Changing a nanobody against a DUF503 domain-containing protein

The target, a DUF503 domain-containing protein from a Clostridiales bacterium: MMHLLVVTASLRAPWCTSLKDKRSVVKPLVQKIRQQFNVSANESGHQDSHTMMEITIAGLSFDTASGDSLNEALYGFIQRNTQAEIIAWDAEYR

The starting nanobody, numbered sequentially along its chain: QVQLVESGGGLVQVGGSLRLSCVVSGSNFSASIVGWYRQAPGKRREMVADILFLGSTIYAGSVKGRFTISRDNAKKTSYLQMNNVKPEDTGVYYCRLLRRSQYWGQGTQVTVSS

Predicted structure:
């Protein structure tokens, strides 16, 4: 039975002083997520903020157990692949 | 309302051990990511360890092999076992609960005597 995992992650990069600085943080991170996982990922909020970013990630899983494993793997990957702080992490199945 | 209460901090000798506890109330603890962070004077707060709701763990390189994070969902409690402590481990240790928002405790001081 297929499930759709949707993760909404909010991150903060307090050193960023411009939208250009923030884009240099968020764009490579989104690209790395797409490269590492078979998921859709996009910046989905806080586009006008210099320091805040929201990324929405969506992936299919065969069951909730594999979806839960994907959720944990995404968190660990993001934590290791950016200096930005993860400040919210909301995971749902749709 | 969510409350996090850390305990177990204090003075510990280099090479010694200390166990920190974080008791959480007013939240869906089992669905949350729990973390331990620390802040030394004049430094930014840094991640020490995270434990995810399925029990996967992530450690900062500086503490890997020496510290162990755990959780007890029935008691809504997270533990940080600190072994073989070093002077660089001195700082205020904060528990963090993360889901749709983040929540922080008030912190517990750990001082490693050299």
């Amino acid at each position: 039975m297929m499930h759709l995992l949707v993760v909404t992650a909010s991150l903060r990069a307090p050193w960023c002083t411009s939208l250009k600085d923030k884009r240099s943080v968020v764009k490579p991170l989104v690209q790395k997520i797409r490269q590492q996982f078979n998921v859709s990922a996009n910046e989905s909020g806080h586009q006008d903020s210099h320091t805040m970013m929201e990324i929405t990630i969506a992936g299919l899983s065969f069951d909730t157990a594999s979806g839960d494993s994907l959720n944990e793997a995404l968190y660990g990957f993001i934590q290791r692949n950016t200096q930005a702080e993860i400040i919210a992490w909301d995971a749902e199945y749709r | 309302q969510v409350q996090l209460v850390e305990s177990g901090g204090g003075l510990v000798q280099v090479g010694g051990s200390l166990r920190l506890s974080c008791v959480v109330s007013g939240s869906n603890f089992s669905a949350s990511i729990v973390g331990w962070y620390r802040q030394a004077p004049g430094k930014r707060r840094e991640m020490v360890a995270d434990i995810l709701f399925l029990g996967s763990t992530i450690y900062a390189g500086s503490v890997k092999g020496r510290f162990t994070i755990s959780r007890d969902n029935a008691k809504k409690t997270s533990y940080l076992q600190m072994n073989n402590v070093k002077p660089e481990d001195t700082g205020v240790y904060y528990c963090r609960l993360l889901r749709r928002s983040q929540y922080w405790g008030q912190g517990t001081q750990v001082t490693v005597s050299s």

All structures and outcomes here are computed predictions, not laboratory measurements.

1. What happens when the binder changes isoleucine 33 to alanine, isoleucine 58 to lysine and glutamine 102 to tyrosine? The design ranks far lower than the start, which remains the working design. Originally, Ile33 in CDR1 and Ile58 in CDR2 lie against the target's Tyr75, and Gln102 in CDR3 meets its Ile87. Stripping hydrophobic cover from Tyr75 may be costly, but the variant cannot be placed reliably and no single change can be blamed.

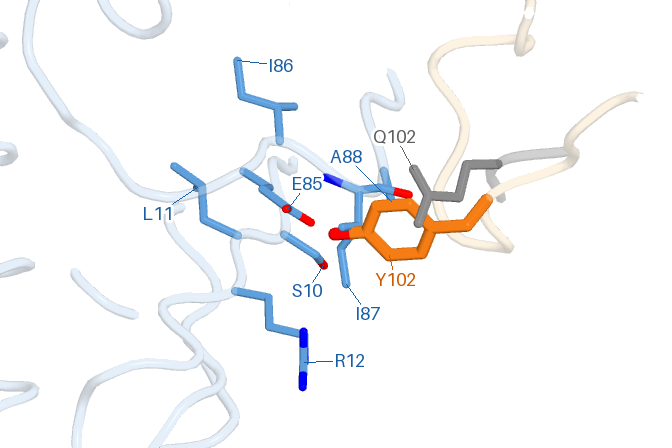
Glutamine 102 to tyrosine, laid onto the earlier pose, with the old side chain gray, the new one orange and target residues, including Glu85 to Ala88, blue. Throughout, dashed lines are the polar contacts of just the one model drawn; the text counts only contacts that most of the models share.

2. How does the binder fare with leucine 52 to lysine alone? The modelled interface deteriorates sharply. Like leucine, this CDR2 lysine touches the target's Glu72 and Tyr75, but it makes no salt bridge with the glutamate. Despite some new contacts elsewhere, the binder's Asp50 and Ile58 stop packing against Tyr75, and its framework Arg45 loses a salt bridge to target Glu85. A long, charged side chain seems to unsettle the fit around the ring.

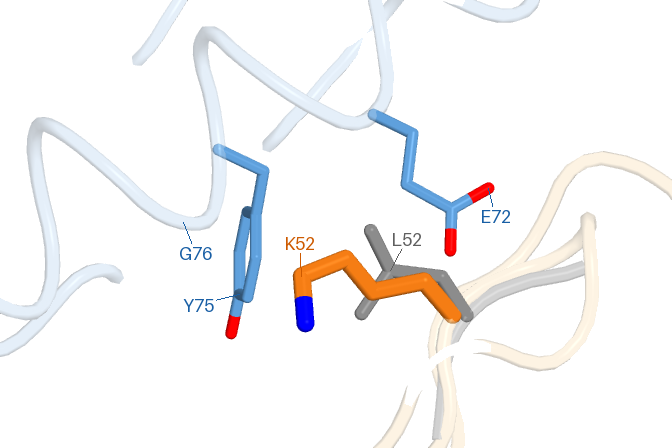
Leucine 52 to lysine, beside the target's Glu72, Tyr75 and Gly76.

3. What about leucine 52 to phenylalanine with glycine 55 to serine, both in CDR2? This design scores below the working design. Phe52 keeps leucine's partners, target Glu72 and Tyr75, while Ser55 makes no consistent contact where glycine grazed Glu72. Added bulk may crowd the loop, though the contacts offer little explanation.

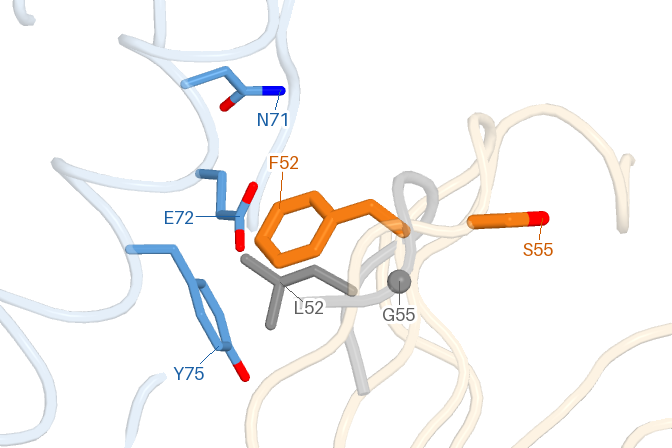
Leucine 52 to phenylalanine and glycine 55 to serine, with the target's Asn71, Glu72 and Tyr75.

4. Where does a design with isoleucine 58 to proline and arginine 100 to tyrosine rank? It ranks much lower. Pro58 gives up the target's Tyr75 and only brushes its Gln79. In CDR3, Tyr100 still rests on target Asp90 but, being uncharged, loses arginine's salt bridges to Asp90 and Glu92. The binder's Ile33 also leaves target Trp89. Either change could be responsible.

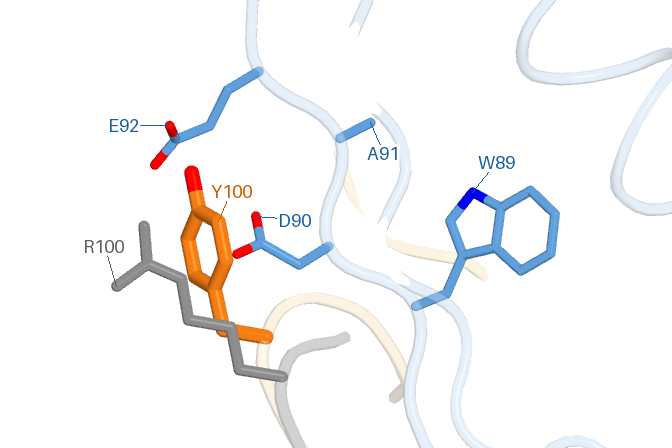
Arginine 100 to tyrosine, near the target's Trp89, Asp90 and Glu92.

5. What follows from isoleucine 58 to phenylalanine together with leucine 98 to tyrosine? The design scores far below the working design. Leu98 in CDR3 normally nestles between the target's helix, at Tyr75, and its strand, at Ile87, Ala88 and Trp89, while binder Ile58 also touches Tyr75. The new rings may be too large for these places, but there is no dependable pose to confirm it.

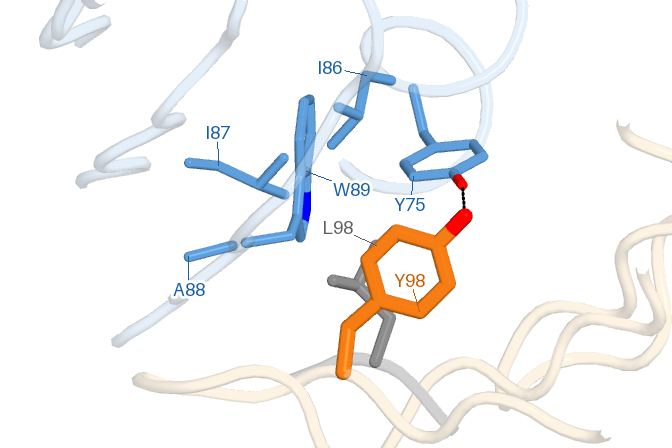
Leucine 98 to tyrosine, among the target's Tyr75 and Ile86 to Trp89.

6. How do aspartate 50 to serine, leucine 52 to proline and leucine 98 to isoleucine act together? The ranking is about level, and the working design stays. In CDR2, Ser50 keeps aspartate's hydrogen bond to target Tyr75 but drops the one to Gln79, and Pro52 retains leucine's partners. Ile98 touches only the target's Ala88. New contacts may compensate: binder Phe53 reaches target Trp89, and the backbone of binder Gly55 hydrogen bonds to target Glu72.

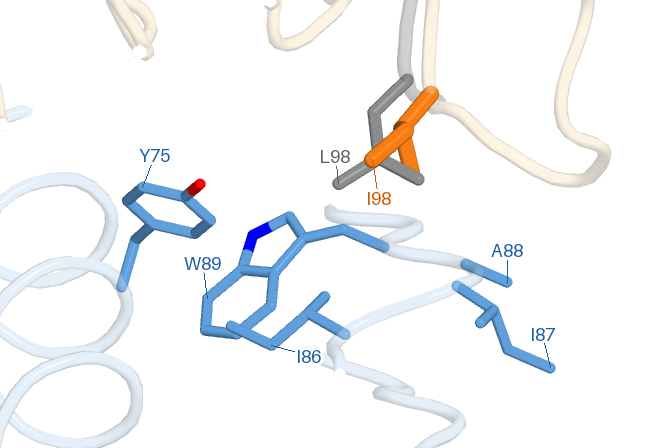
Leucine 98 to isoleucine, with the target's Tyr75, Ile87, Ala88 and Trp89.

7. What is the effect of leucine 54 to phenylalanine plus leucine 98 to glycine? The modelled interface deteriorates greatly. Leu54 in CDR2 had lain against Asp68 and Glu72 on the target's helix, and glycine leaves no side chain to fill Leu98's place between helix and strand. That gap is a plausible cause, although the pose is uncertain and Phe54 may contribute.

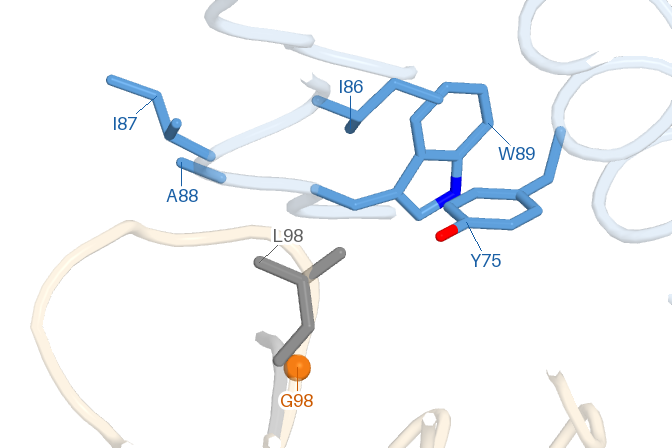
Leucine 98 to glycine, overlaid on the earlier pose near the target's Tyr75 and Ile86 to Trp89.

8. What if the binder takes aspartate 50 to threonine, leucine 98 to phenylalanine and arginine 100 to leucine? It ranks far lower, and the prediction settles on no clear arrangement. The changes replace the hydrogen bond partner of target Tyr75 and Gln79, enlarge a well-surrounded leucine, and remove the positive charge facing target Asp90 and Glu92. Any of these might hurt.

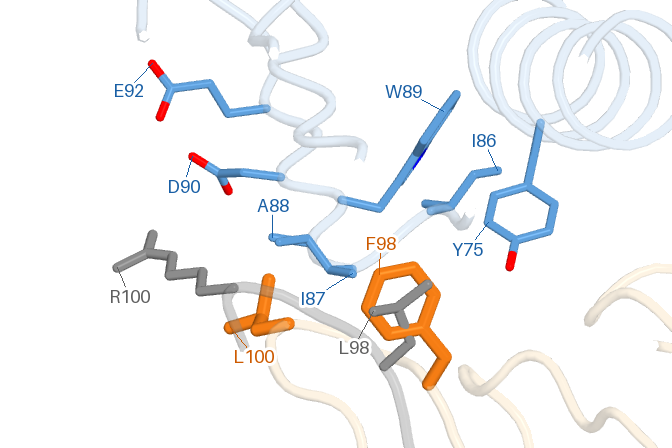
Leucine 98 to phenylalanine and arginine 100 to leucine, with the target's Tyr75, Trp89, Asp90 and Glu92.

9. How does isoleucine 58 to threonine perform alongside glutamine 102 to tyrosine? The pair scores far below the working design. The smaller, more polar Thr58 loses target Tyr75 and finds no lasting partner, whereas Tyr102 touches target Ile87 as glutamine did. Lost hydrophobic contact is a reasonable suspect, but Tyr102 also appears in design 1 and cannot be cleared.

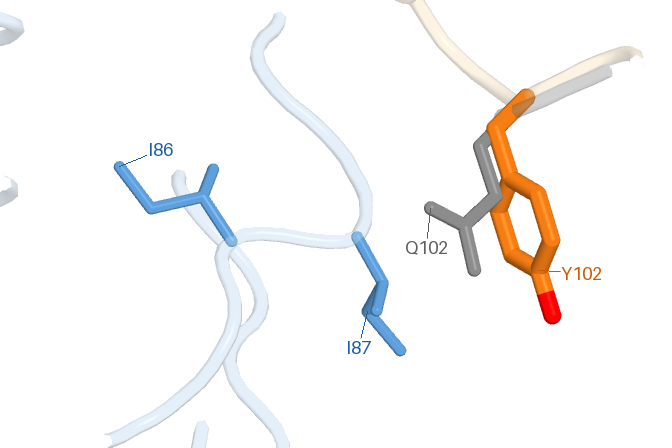
Glutamine 102 to tyrosine, beside the target's Ile86 and Ile87.

10. What comes of isoleucine 58 to leucine with arginine 99 to glycine? The design ranks higher, and both changes enter the working design. Leu58 keeps target Tyr75 and also reaches Gly76 and Gln79, suggesting that its different branching suits the helix surface. Binder position 99 in CDR3 hydrogen bonds to target Trp89 backbone to backbone, which glycine does too. The visible gain is at 58, though neither change is tested alone.

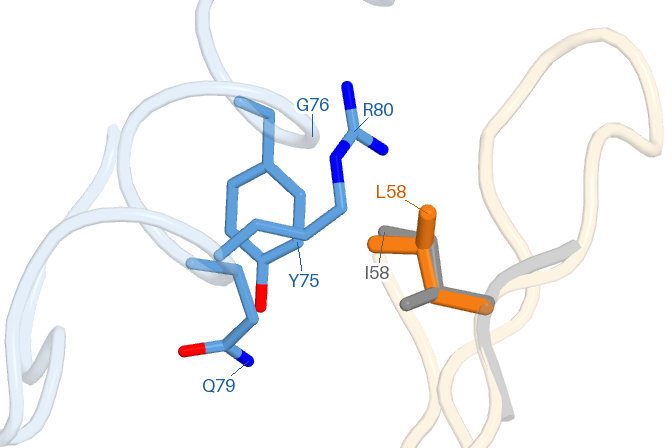
Isoleucine 58 to leucine, with the target's Tyr75, Gly76, Gln79 and Arg80.

11. How does this working design respond to leucine 54 to histidine and leucine 98 to phenylalanine? Its modelled interface deteriorates severely. Leu54 had touched the target's Asp68 and Glu72, and Leu98 its Tyr75 and Ile86 to Trp89; their replacements cannot be positioned with confidence. As in designs 5 and 8, a ring at 98 accompanies a large fall, which suggests limited room, though always with other changes present.

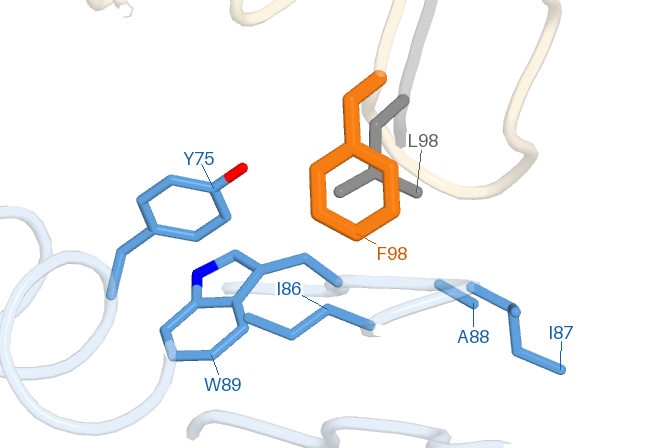
Leucine 98 to phenylalanine, among the target's Tyr75 and Ile86 to Trp89.

12. What does serine 56 to threonine do on its own? The design scores about the same, and the change is not kept. Both side chains offer a hydroxyl from CDR2 to the target's Glu72, so the hydrogen bond persists and the extra methyl group appears to matter little.

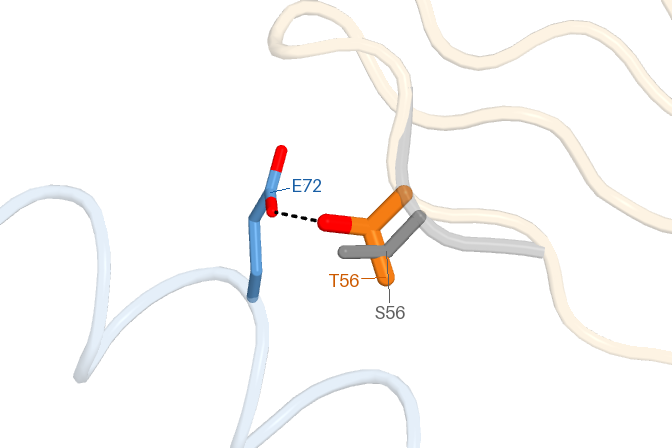
Serine 56 to threonine, beside the target's Glu72.

13. And leucine 52 to alanine on its own? The modelled interface improves, making this the working design. Ala52 stays against target Tyr75 but releases Glu72, which gains hydrogen bonds from the backbones of binder Gly55 and Ser56. A small side chain probably lets the loop close around the carboxylate. That apparently outweighs the contacts with Tyr75 lost by the binder's Leu58 and Arg96, and it fits the results for bulky lysine and phenylalanine and for compact proline.

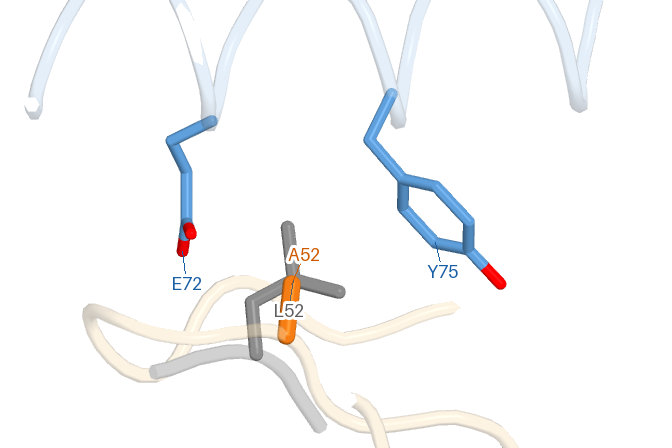
Leucine 52 to alanine, with the target's Glu72 and Tyr75.

14. Where do glycine 55 to tyrosine, arginine 100 to tryptophan and glutamine 102 to methionine leave the binder? They leave it far below the working design, without a trustworthy pose. Beforehand, Gly55 bonds through its backbone to target Glu72, Arg100 pairs with target Asp90, and Gln102 rests on target Ile87. Crowding in CDR2 and the lost charge are both possible reasons.

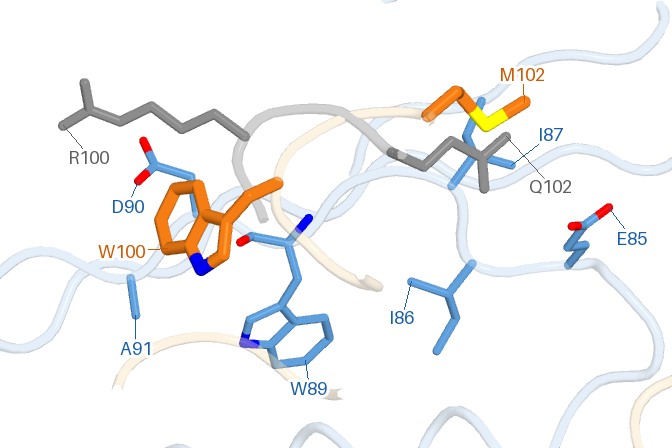
Arginine 100 to tryptophan and glutamine 102 to methionine, laid onto the earlier pose by the target's Ile87, Trp89 and Asp90.

15. What results from isoleucine 33 to methionine, serine 56 to alanine and glycine 99 to tyrosine? This design ranks higher, and all three changes are carried forward. Met33 keeps target Tyr75 but leaves Trp89, and Ala56 touches target Glu72 without serine's hydrogen bonds. Tyr99 only skims Trp89, whose backbone hydrogen bond passes to binder Arg100, while binder Phe53 gains contact with target Asp68. The shifted pairing with the strand may help, but the contacts do not single out a cause.

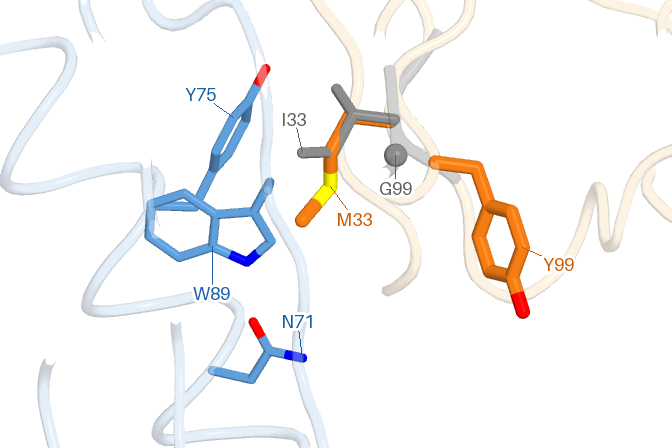
Isoleucine 33 to methionine and glycine 99 to tyrosine, with the target's Asn71, Tyr75 and Trp89.

16. How do methionine 33 to asparagine, leucine 54 to asparagine and arginine 100 to lysine fare? The modelled interface deteriorates steeply, and the binder's placement becomes uncertain. Met33 had covered target Tyr75, Leu54 target Asp68 and Glu72, and Arg100 target Asp90. Since lysine preserves the charge, swapping two hydrophobic side chains for polar ones seems the likelier cause, though that is unproven.

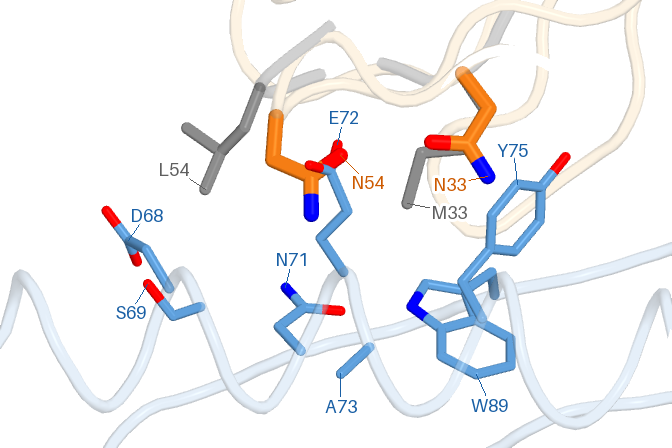
Leucine 54 to asparagine and methionine 33 to asparagine, overlaid on the earlier pose near the target's Asp68, Glu72, Tyr75 and Trp89.

17. What about glycine 55 to alanine with tyrosine 99 to glutamate? The design ranks lower. Ala55 loses glycine's backbone hydrogen bond and scarcely reaches target Glu72. Glu99 takes the backbone bond with target Trp89 back from binder Arg100. The CDR2 loop may need glycine's flexibility, or a negative charge may sit poorly near the target's acidic strand.

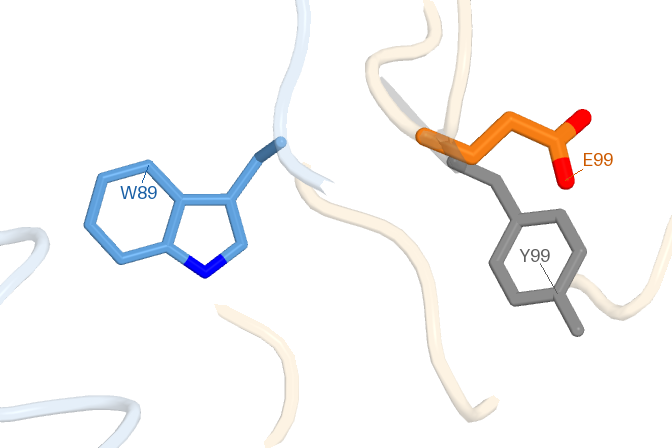
Tyrosine 99 to glutamate, beside the target's Trp89.

18. What happens with methionine 33 to isoleucine, alanine 56 to serine and leucine 58 to isoleucine, each restoring a starting residue? The design scores far below the working design. Ile33 still meets target Tyr75, Ser56 regains a hydrogen bond to target Glu72, and Ile58 touches the target's Gly76 and Arg80 as well as Gln79. Binder Ala52 loses Tyr75, but the contacts hardly explain so large a fall. Added contacts do not guarantee a higher rank.

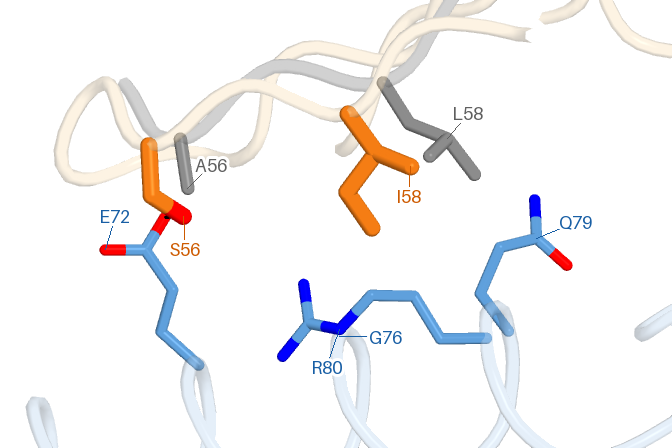
Leucine 58 to isoleucine and alanine 56 to serine, with the target's Glu72, Gly76, Gln79 and Arg80.

The best overall is design 15, which ranks far higher than the start and has a confidently predicted interface. It carries isoleucine 33 to methionine, leucine 52 to alanine, serine 56 to alanine, isoleucine 58 to leucine and arginine 99 to tyrosine.

Its sequence: QVQLVESGGGLVQVGGSLRLSCVVSGSNFSASMVGWYRQAPGKRREMVADIAFLGATLYAGSVKGRFTISRDNAKKTSYLQMNNVKPEDTGVYYCRLLYRSQYWGQGTQVTVSS

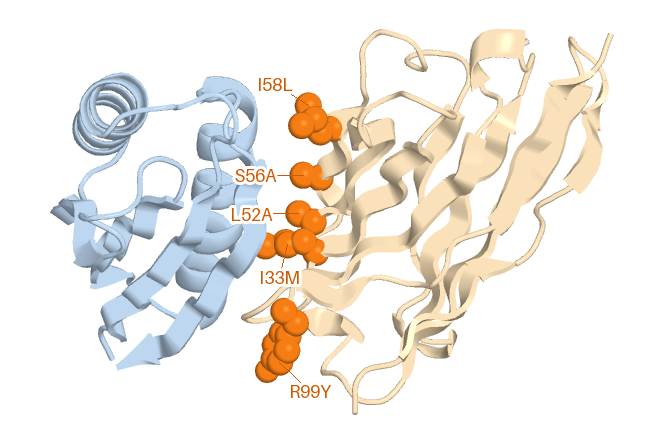
The whole final complex, with the target pale blue, the binder pale orange and side chains that differ from the start as orange spheres.

On the target's helix, the predictions favor a binder that surrounds Tyr75 and offers backbone hydrogen bonds to Glu72. The binder's Met33, Ala52 and Leu98 give Tyr75 hydrophobic cover, and its Asp50 hydrogen bonds to target Tyr75 and Gln79. The backbone of binder Phe53, Leu54 and Gly55 holds Glu72. A small residue at binder position 52 is the best-supported preference, being the only gain from an isolated change. Combined changes suggest keeping leucine at 54 and 58 and glycine at 55, while 56 accepts serine, threonine or alanine.

Along the target's strand, the predictions favor a medium-sized aliphatic side chain at binder position 98, Arg96 paired with target Glu85, and Arg100 and Gln102 making backbone hydrogen bonds to target Trp89 and Ile87, respectively. Binder position 99 accommodates residues as different as glycine and tyrosine. The clearest thing to avoid is lysine at 52. With less certainty, because these changes come in groups, the predictions also disfavor rings or glycine at 98, bulk at 52 or 55, polar replacements at 33, 54 or 58, and giving up Arg100 or Gln102.